Reshaping a minibinder against a ChrB C-terminal domain-containing protein

Let's begin with a glutamate, set in a loop of the target where both helices of an 89-residue minibinder close around it. The target is a ChrB C-terminal domain-containing protein from unclassified Candidatus Rokubacteria. Every structure here, and the effect of every mutation, is inferred by computation rather than measured.

Here is the target: MRPASPAPAPPAPLGALRGRRWVTRPRPHVDRIASAWLIKRFVDPDAEFLFAPAEALPPDAIPFDVLGAELSHAGADCTFETLLRRAGLGDRRLAALAEIVHAADLRDDKYQREEARGLDVALRGLLAVTKDDHEVLATGMRLFDGLYATLGGAR

And here is the starting binder: SAREERRHRRKYLLRRLEDALEELEEVQERYAAKVARAAAGEGGEGAEETLRRFLAVIRMTQAEIRKLLQQLVENYEEDARARGSDGDQ

Co-folded model of the target and the binder:
Amino acid sequence: MRPASPAPAPPAPLGALRGRRWVTRPRPHVDRIASAWLIKRFVDPDAEFLFAPAEALPPDAIPFDVLGAELSHAGADCTFETLLRRAGLGDRRLAALAEIVHAADLRDDKYQREEARGLDVALRGLLAVTKDDHEVLATGMRLFDGLYATLGGAR
Amino acid sequence: SAREERRHRRKYLLRRLEDALEELEEVQERYAAKVARAAAGEGGEGAEETLRRFLAVIRMTQAEIRKLLQQLVENYEEDARARGSDGDQ
Repeated sequence: MRPASPAPAPPAPLGALRGRRWVTRPRPHVDRIASAWLIKRFVDPDAEFLFAPAEALPPDAIPFDVLGAELSHAGADCTFETLLRRAGLGDRRLAALAEIVHAADLRDDKYQREEARGLDVALRGLLAVTKDDHEVLATGMRLFDGLYATLGGAR
Repeated sequence: SAREERRHRRKYLLRRLEDALEELEEVQERYAAKVARAAAGEGGEGAEETLRRFLAVIRMTQAEIRKLLQQLVENYEEDARARGSDGDQ
């Protein structure tokens, strides 16, 4: 028997990033759209998003929600939750949004968020009528801007 | 409760397993399409590296499925131990 691999290191916080290329799988749905929104609004304001299958990822792009990538589903979390932890963001609205995204994406009954089913249906509809994944992200990010603005109620 | 948490974890694992199986199926379909194009004379240089990339993704996906299955089995074993230990009410 080969020796067991060492336990993975705890995730480190993301540093400041600017103008990086970020890549995920084509046809993004709730977790990946939310993740791209978090990246663009809070992690890398000049982020460029690319879509590629796992076997053809650009070598200098940061993958997210791709199998084997560091910024992906981990433990009991979806990719948005991993990113939120790595970015070190303690915003209450982001925490509430994370519950909504988790419930919509994973459907494991962990969080009881009324917004989750509607969000899931709306974003599946967006994918169904929108061929261009960049357009899906642009429209979806506007939706997440709005949802974020209403959560918590404060400006 | 611990019972509710094990049930939520089981649903999470089943969802993750479903996604990994779909990914495996999709990467295999892309690989088959690539092979068919090469057989028709549409392949290019770098065929060996392309094959290695597909095989790496397939192996990684299979490893993830195996890990998820192991975690699912462990979840059911924990559930069984808790039922036998606490008596079923």

That glutamate is target E55. Binder R30, on the first helix, forms a salt bridge with it, while R53, F54 and V57, on the second, rest against it. Further along the second helix, M60, T61 and E64 gather around target L67. The early part of the first helix, from R7 to R16, meets the target's H73 to A76 loop and its D105 to K110 stretch.

Each round mutates the best binder so far, which we'll call the parent.

Round one, K11M/R15Q/R16K, likely makes the binder neither tighter nor looser than its parent. Methionine at 11 keeps touching target D108 but gives up the salt bridge to D109. Glutamine at 15 stays against target L106, losing a hydrogen bond to the D105 backbone but also removing a positive charge near target R107 and R124. Lysine at 16 adds a hydrogen bond to target H73. Gains and losses may cancel, and we keep the starting design.

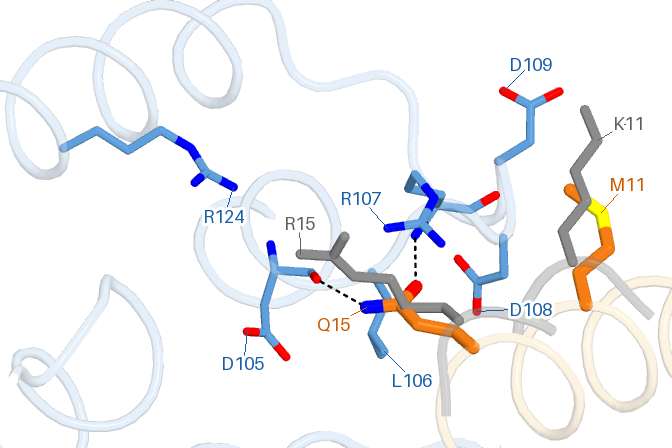
R15Q and K11M beside target D105, L106, R107, D108, D109 and R124, with old side chains gray, new ones orange and target residues blue. Throughout, dashed lines are the polar contacts of just the one model drawn; only those that persist from model to model count as bonds in the text.

In round two, following V73A, the complex is predicted to be more stable. Binder position 73 lies on the second helix, and neither valine nor alanine makes lasting contact with the target, so the contacts don't explain the gain. Alanine's greater preference for helices may contribute. This variant becomes the parent.

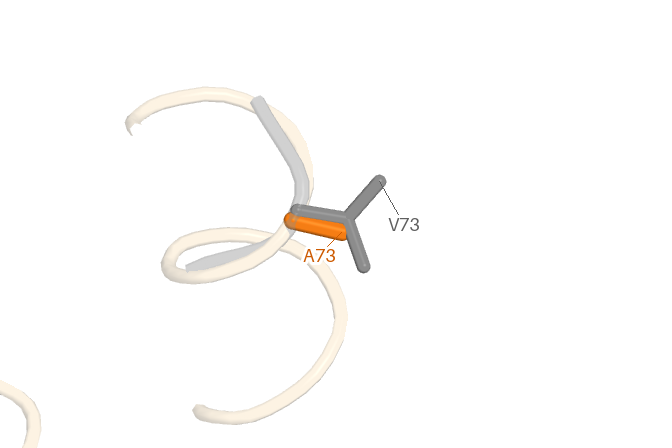
V73A on the binder, with no target residue near enough to draw.

Round three brings R9K/R15K/E64M, and predicted affinity is maintained. Lysine at 9 preserves arginine's hydrogen bond to the backbone of target G75. Lysine at 15 still leans on target L106, though without the bond to D105, and methionine at 64 lies against target L67 as glutamate did. Long, flexible side chains seem able to stand in for one another here. The parent stays.

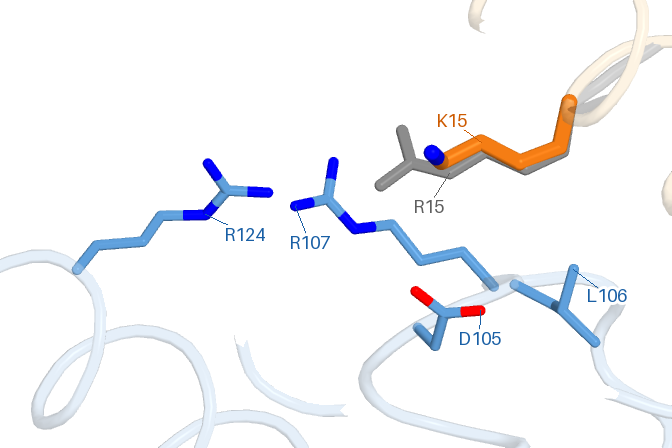
R15K among target D105, L106, R107 and R124.

Round four, R9W/M60L, likely makes a much looser binder. In the parent, R9 bonds to the target's G75 backbone and M60 rests on target L67. The variant cannot be placed reliably on the target, so we have no new contacts to read. Either the bulky tryptophan or the shorter, branched leucine could be responsible, and neither is kept.

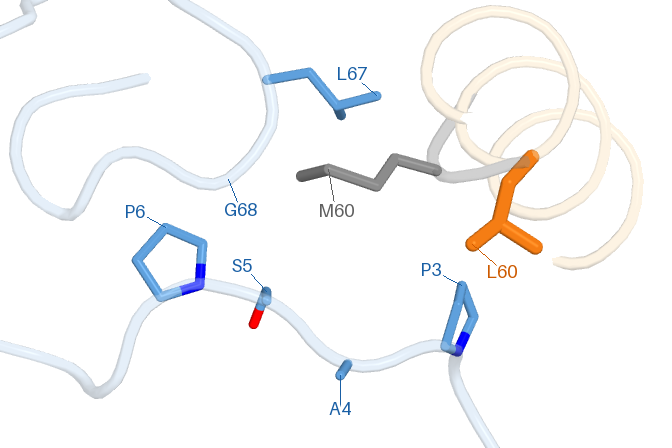
M60L laid onto the parent's pose, near target L67, G68 and P3 to P6.

Round five takes M60L alone, and the modelled complex is about as stable as before. Leucine only grazes target L67, and binder R53 slips off target E55, at no evident cost. That points to R9W as the likely trouble in round four, although the two mutations could interact. The parent is unchanged.

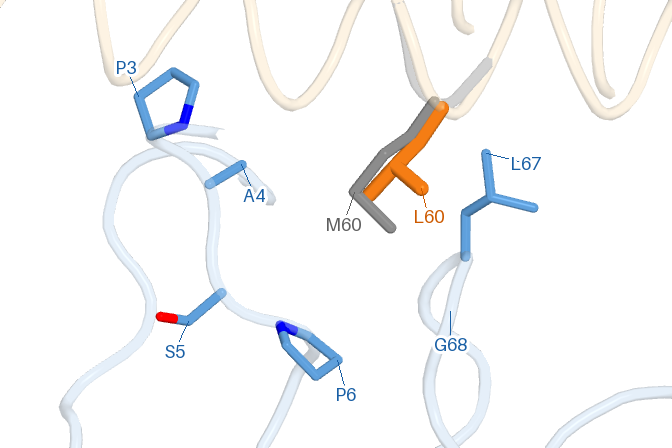
M60L near target L67, G68 and P3 to P6.

In round six, the R16T/R30V variant's predicted affinity falls sharply. The parent's R16 lies against target H73, while R30 touches target P53 and pairs with E55. No trustworthy arrangement emerges for the variant. Threonine and valine are short, uncharged and branched close to the backbone, so they may both fail to reach the target and weaken the first helix. We can't separate their effects, and both are dropped.

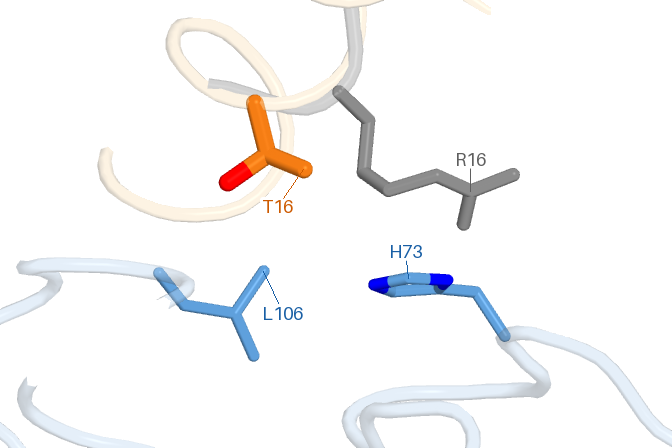
R16T laid onto the parent's pose, with target H73 and L106.

Round seven, Y12V/R15Y/R30M, is expected to loosen binding greatly. The parent's Y12 spans two parts of the target, touching G75 and A76 in one and L106 and D108 in the other, with hydrogen bonds to the G75 and D77 backbones. Valine has neither that reach nor a hydroxyl. Tyrosine at 15 puts a rigid ring where arginine met target D105 and L106, and methionine at 30 cannot form the salt bridge to target E55. Any of these could matter, and the variant's placement is too uncertain to tell us which. We keep the parent.

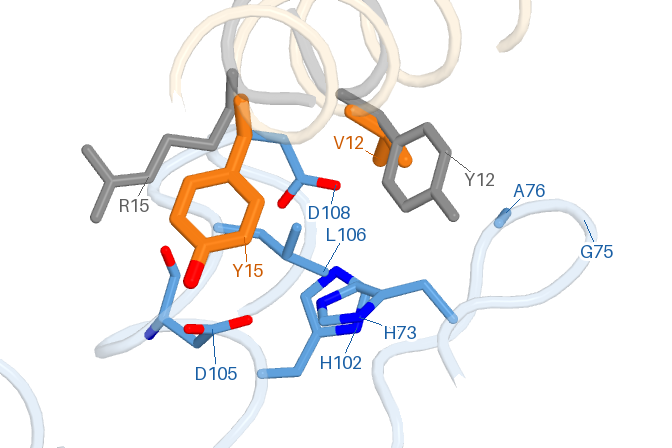
Y12V and R15Y laid onto the parent's pose, among target H73, G75, A76, H102, D105, L106 and D108.

In round eight, following R9W/F54H, the computed complex is far less stable. Tryptophan lies on target G75 and A76 but loses arginine's backbone hydrogen bond. Histidine at 54 keeps phenylalanine's contact with target E55 and adds a hydrogen bond. Elsewhere, binder Y12 loses its bond to target D77, and binder R30 leaves target P53. Since both variants carrying R9W fare badly, its bulk may be shifting the first helix, though F54H isn't cleared. Neither goes forward.

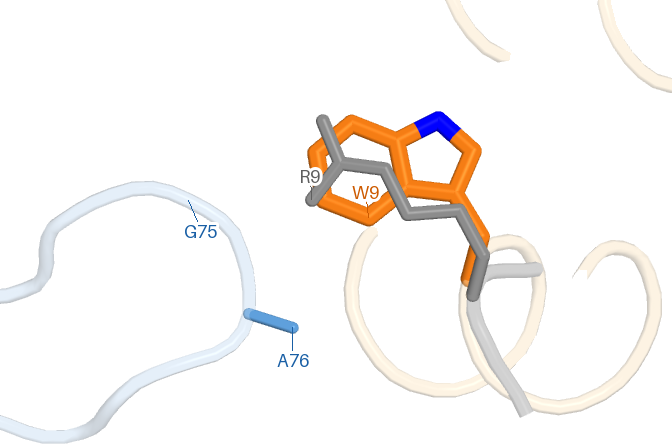
R9W against target G75 and A76.

Round nine is T50M, and predicted affinity holds steady. Neither threonine nor methionine at this second-helix position touches the target consistently, so the extra length apparently finds nothing to hold. Binder R53 loses its contact with target E55, and the parent stays.

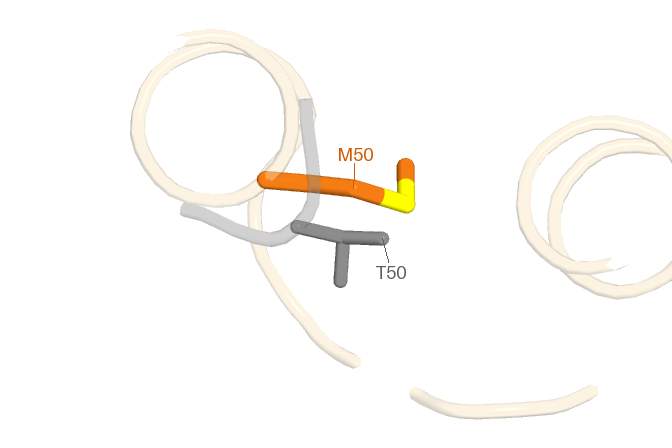
T50M on the binder, with no target residue close enough to show.

Round ten, R16Y/E64Y, likely leaves the binder far looser than its parent. Aromatic rings replace the flexible side chains that lay against target H73 and L67, and the variant has no dependable position on the target. Lysine at 16 and methionine at 64 were tolerated earlier, so one or both sites may need length combined with flexibility. Both mutations are set aside.

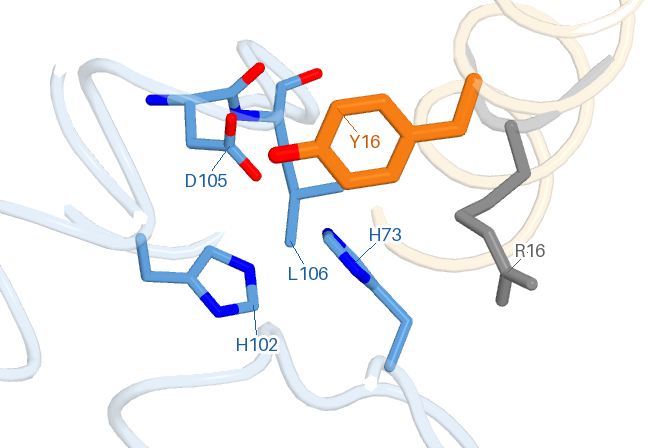
R16Y laid onto the parent's pose, near target H73, H102, D105 and L106.

With D19Q/Y76R in round eleven, the complex is predicted to be more stable. Aspartate at 19, on the first helix, had no regular partner, whereas glutamine hydrogen bonds to target D105. That makes chemical sense, since a longer, neutral amide can donate a bond to an acidic group that aspartate would repel. Position 76 stays off the interface, and binder Y12 loses its bond to target D77. The new bond is a plausible explanation, but Y76R may contribute too. Both enter the parent.

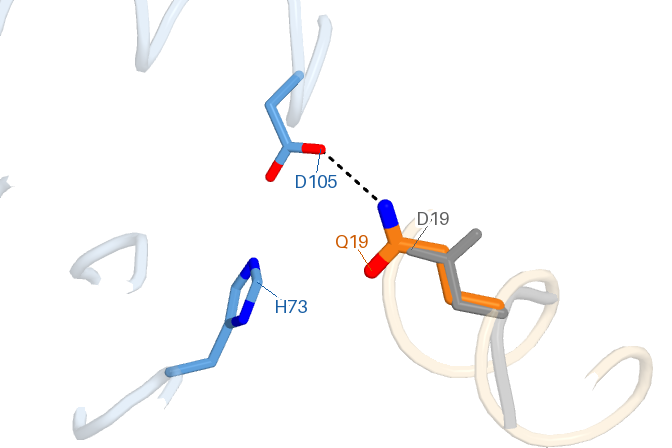
D19Q with target H73 and D105.

In round twelve, the H8N/K34F/R59E variant's computed affinity increases. Histidine at 8 touched target D109 and K110 and bonded to the D108 backbone. The smaller asparagine sits against target D108 and D109 without that bond. Positions 34 and 59 have no persistent target contact before or after, and binder T61 eases away from target L67. These contacts offer no clear reason for the gain. All three mutations are carried forward.

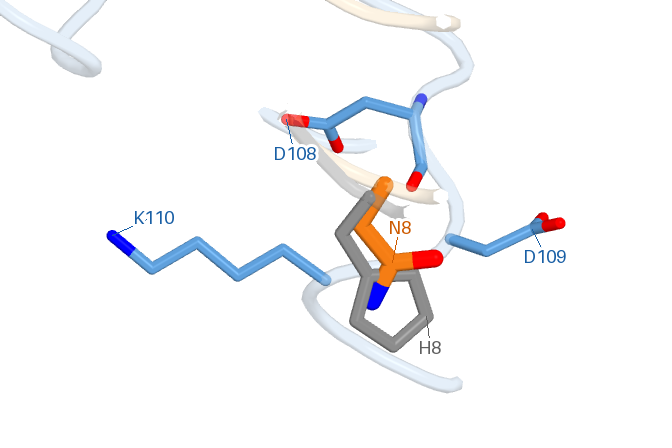
H8N beside target D108, D109 and K110.

Round thirteen, T61V, likely leaves the binder about as tight as its parent. Swapping threonine's hydroxyl for a methyl turns a glancing touch on target L67 into fuller packing. The nonpolar group suits a leucine, but this extra contact seems to count for little, so threonine stays.

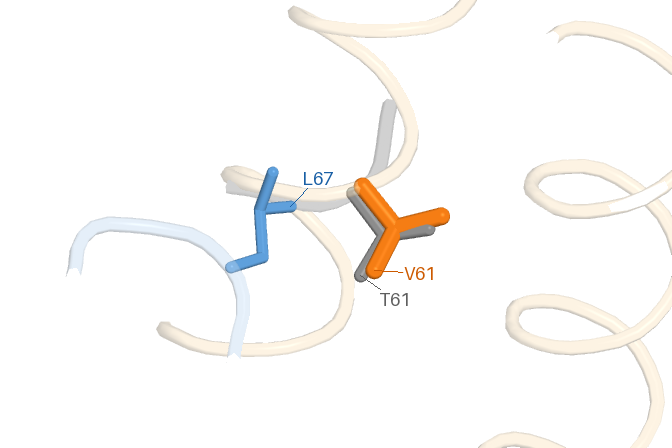
T61V next to target L67.

In round fourteen, following R15A/Q19L, the modelled complex is much less stable. Alanine still touches target L106 and leucine brushes target H73, but neither position bonds to target D105 any longer. Binder R16 also comes off target L106, although binder Y12 regains its bond to target D77. Remember that glutamine and lysine at 15 gave up the D105 bond without apparent harm. The likelier costs are therefore alanine's shortness, the loss of the amide at 19, or both. The parent stands.

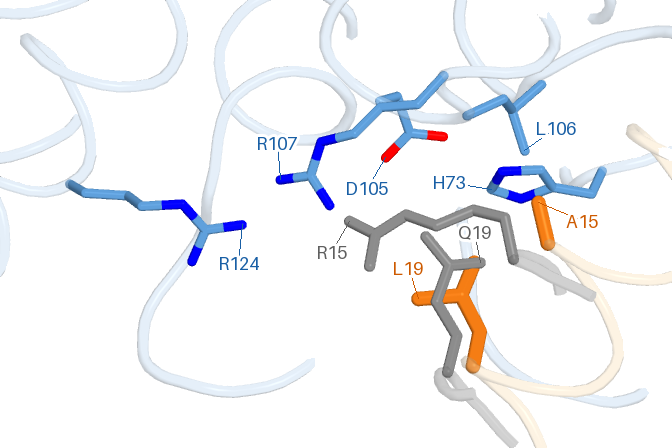
R15A and Q19L among target H73, D105, L106, R107 and R124.

Round fifteen is K11L/E23M, and expected affinity is essentially unchanged. Leucine at 11 stays against target D108 and D109 but cannot keep lysine's salt bridge. Binder R7 now pairs with target D109, which may compensate. At 23, a glutamate that only skimmed target R25 becomes a methionine resting on target L67. Neither mutation is retained.

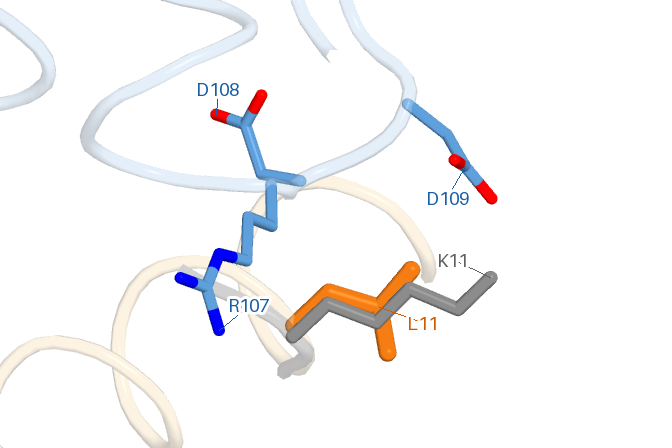
K11L beside target R107, D108 and D109.

Round sixteen tries M60L on the current parent, and it likely makes the binder neither tighter nor looser. As before, leucine scarcely reaches target L67, where methionine lay against it. Close packing from this one position appears dispensable, and methionine stays.

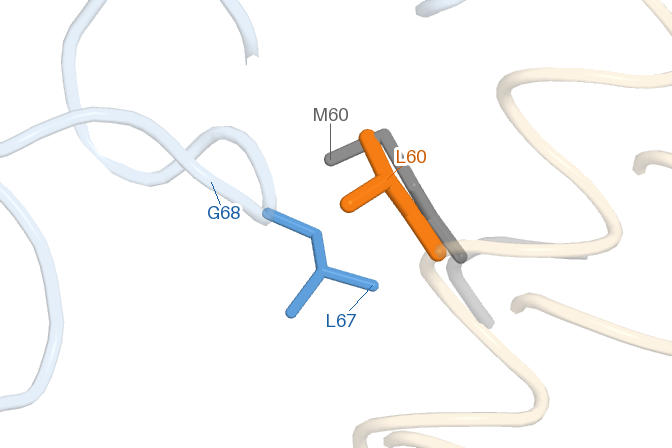
M60L with target L67 and G68.

In round seventeen, following A20L/T50M, the complex is predicted to be more stable. Neither position had a settled contact in the parent. Now leucine at 20 lightly touches target L67, methionine at 50 lies against target E55, and binder Q19 adds a hydrogen bond to the target's D105 backbone. T50M alone was neutral in an earlier parent, so the gain may come from A20L, from the pair, or from methionine in its changed surroundings. Both are kept.

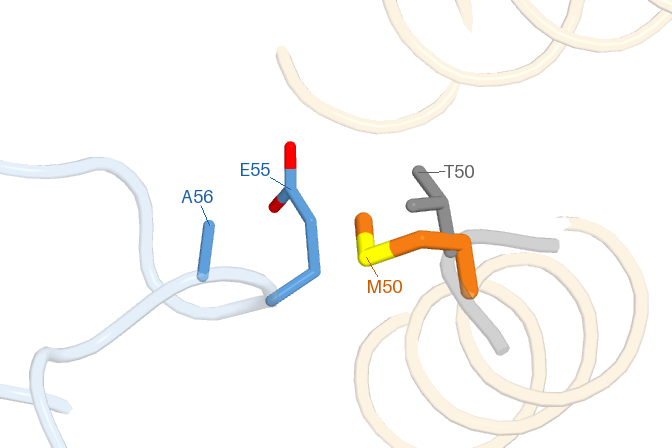
T50M beside target E55 and A56.

That variant is the best design overall, and it is predicted to bind far better than the start. It carries H8N/D19Q/A20L/K34F/T50M/R59E/V73A/Y76R.

Here is its sequence: SAREERRNRRKYLLRRLEQLLEELEEVQERYAAFVARAAAGEGGEGAEEMLRRFLAVIEMTQAEIRKLLQQLAENREEDARARGSDGDQ

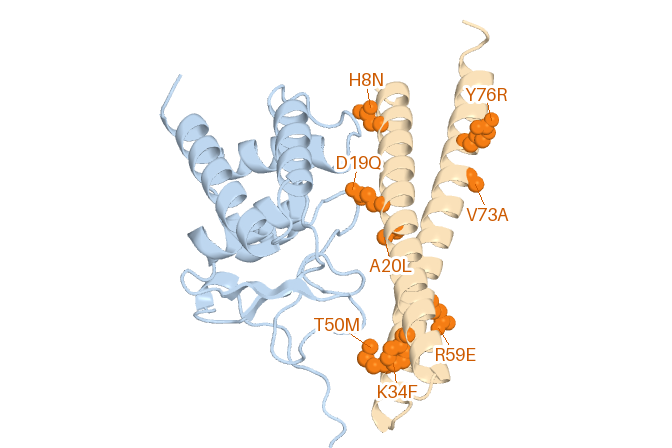
The whole final complex, with the target pale blue, the binder pale orange and the side chains that differ from the start as orange spheres.

So what does this target want from a binder? Along the first helix, the predictions favor side chains with reach and polar tips. That means tyrosine at 12, bridging target G75 and A76 to L106 and D108, and glutamine at 19, bonding to the side chain and backbone of target D105. It means long, flexible residues at 15 and 16 against target L106 and H73, and arginine or lysine at 9. Binder N8 and K11 cover target D108 and D109, though the charge at 11 seems optional.

Around target E55, the favored arrangement is a salt bridge from binder R30, with M50, R53, F54 and V57 packed alongside. Target L67, met by binder positions 60, 61 and 64, accepts modest nonpolar swaps there without a predicted gain. Positions away from the interface deserve attention too, as V73A suggests.

The predictions disfavor tryptophan at 9, and combinations that shorten 12, 15 or 16, put tyrosine at 15, 16 or 64, or remove the amide at 19 or the charge at 30. Those mutations all came in groups, so treat each individual warning as an inference.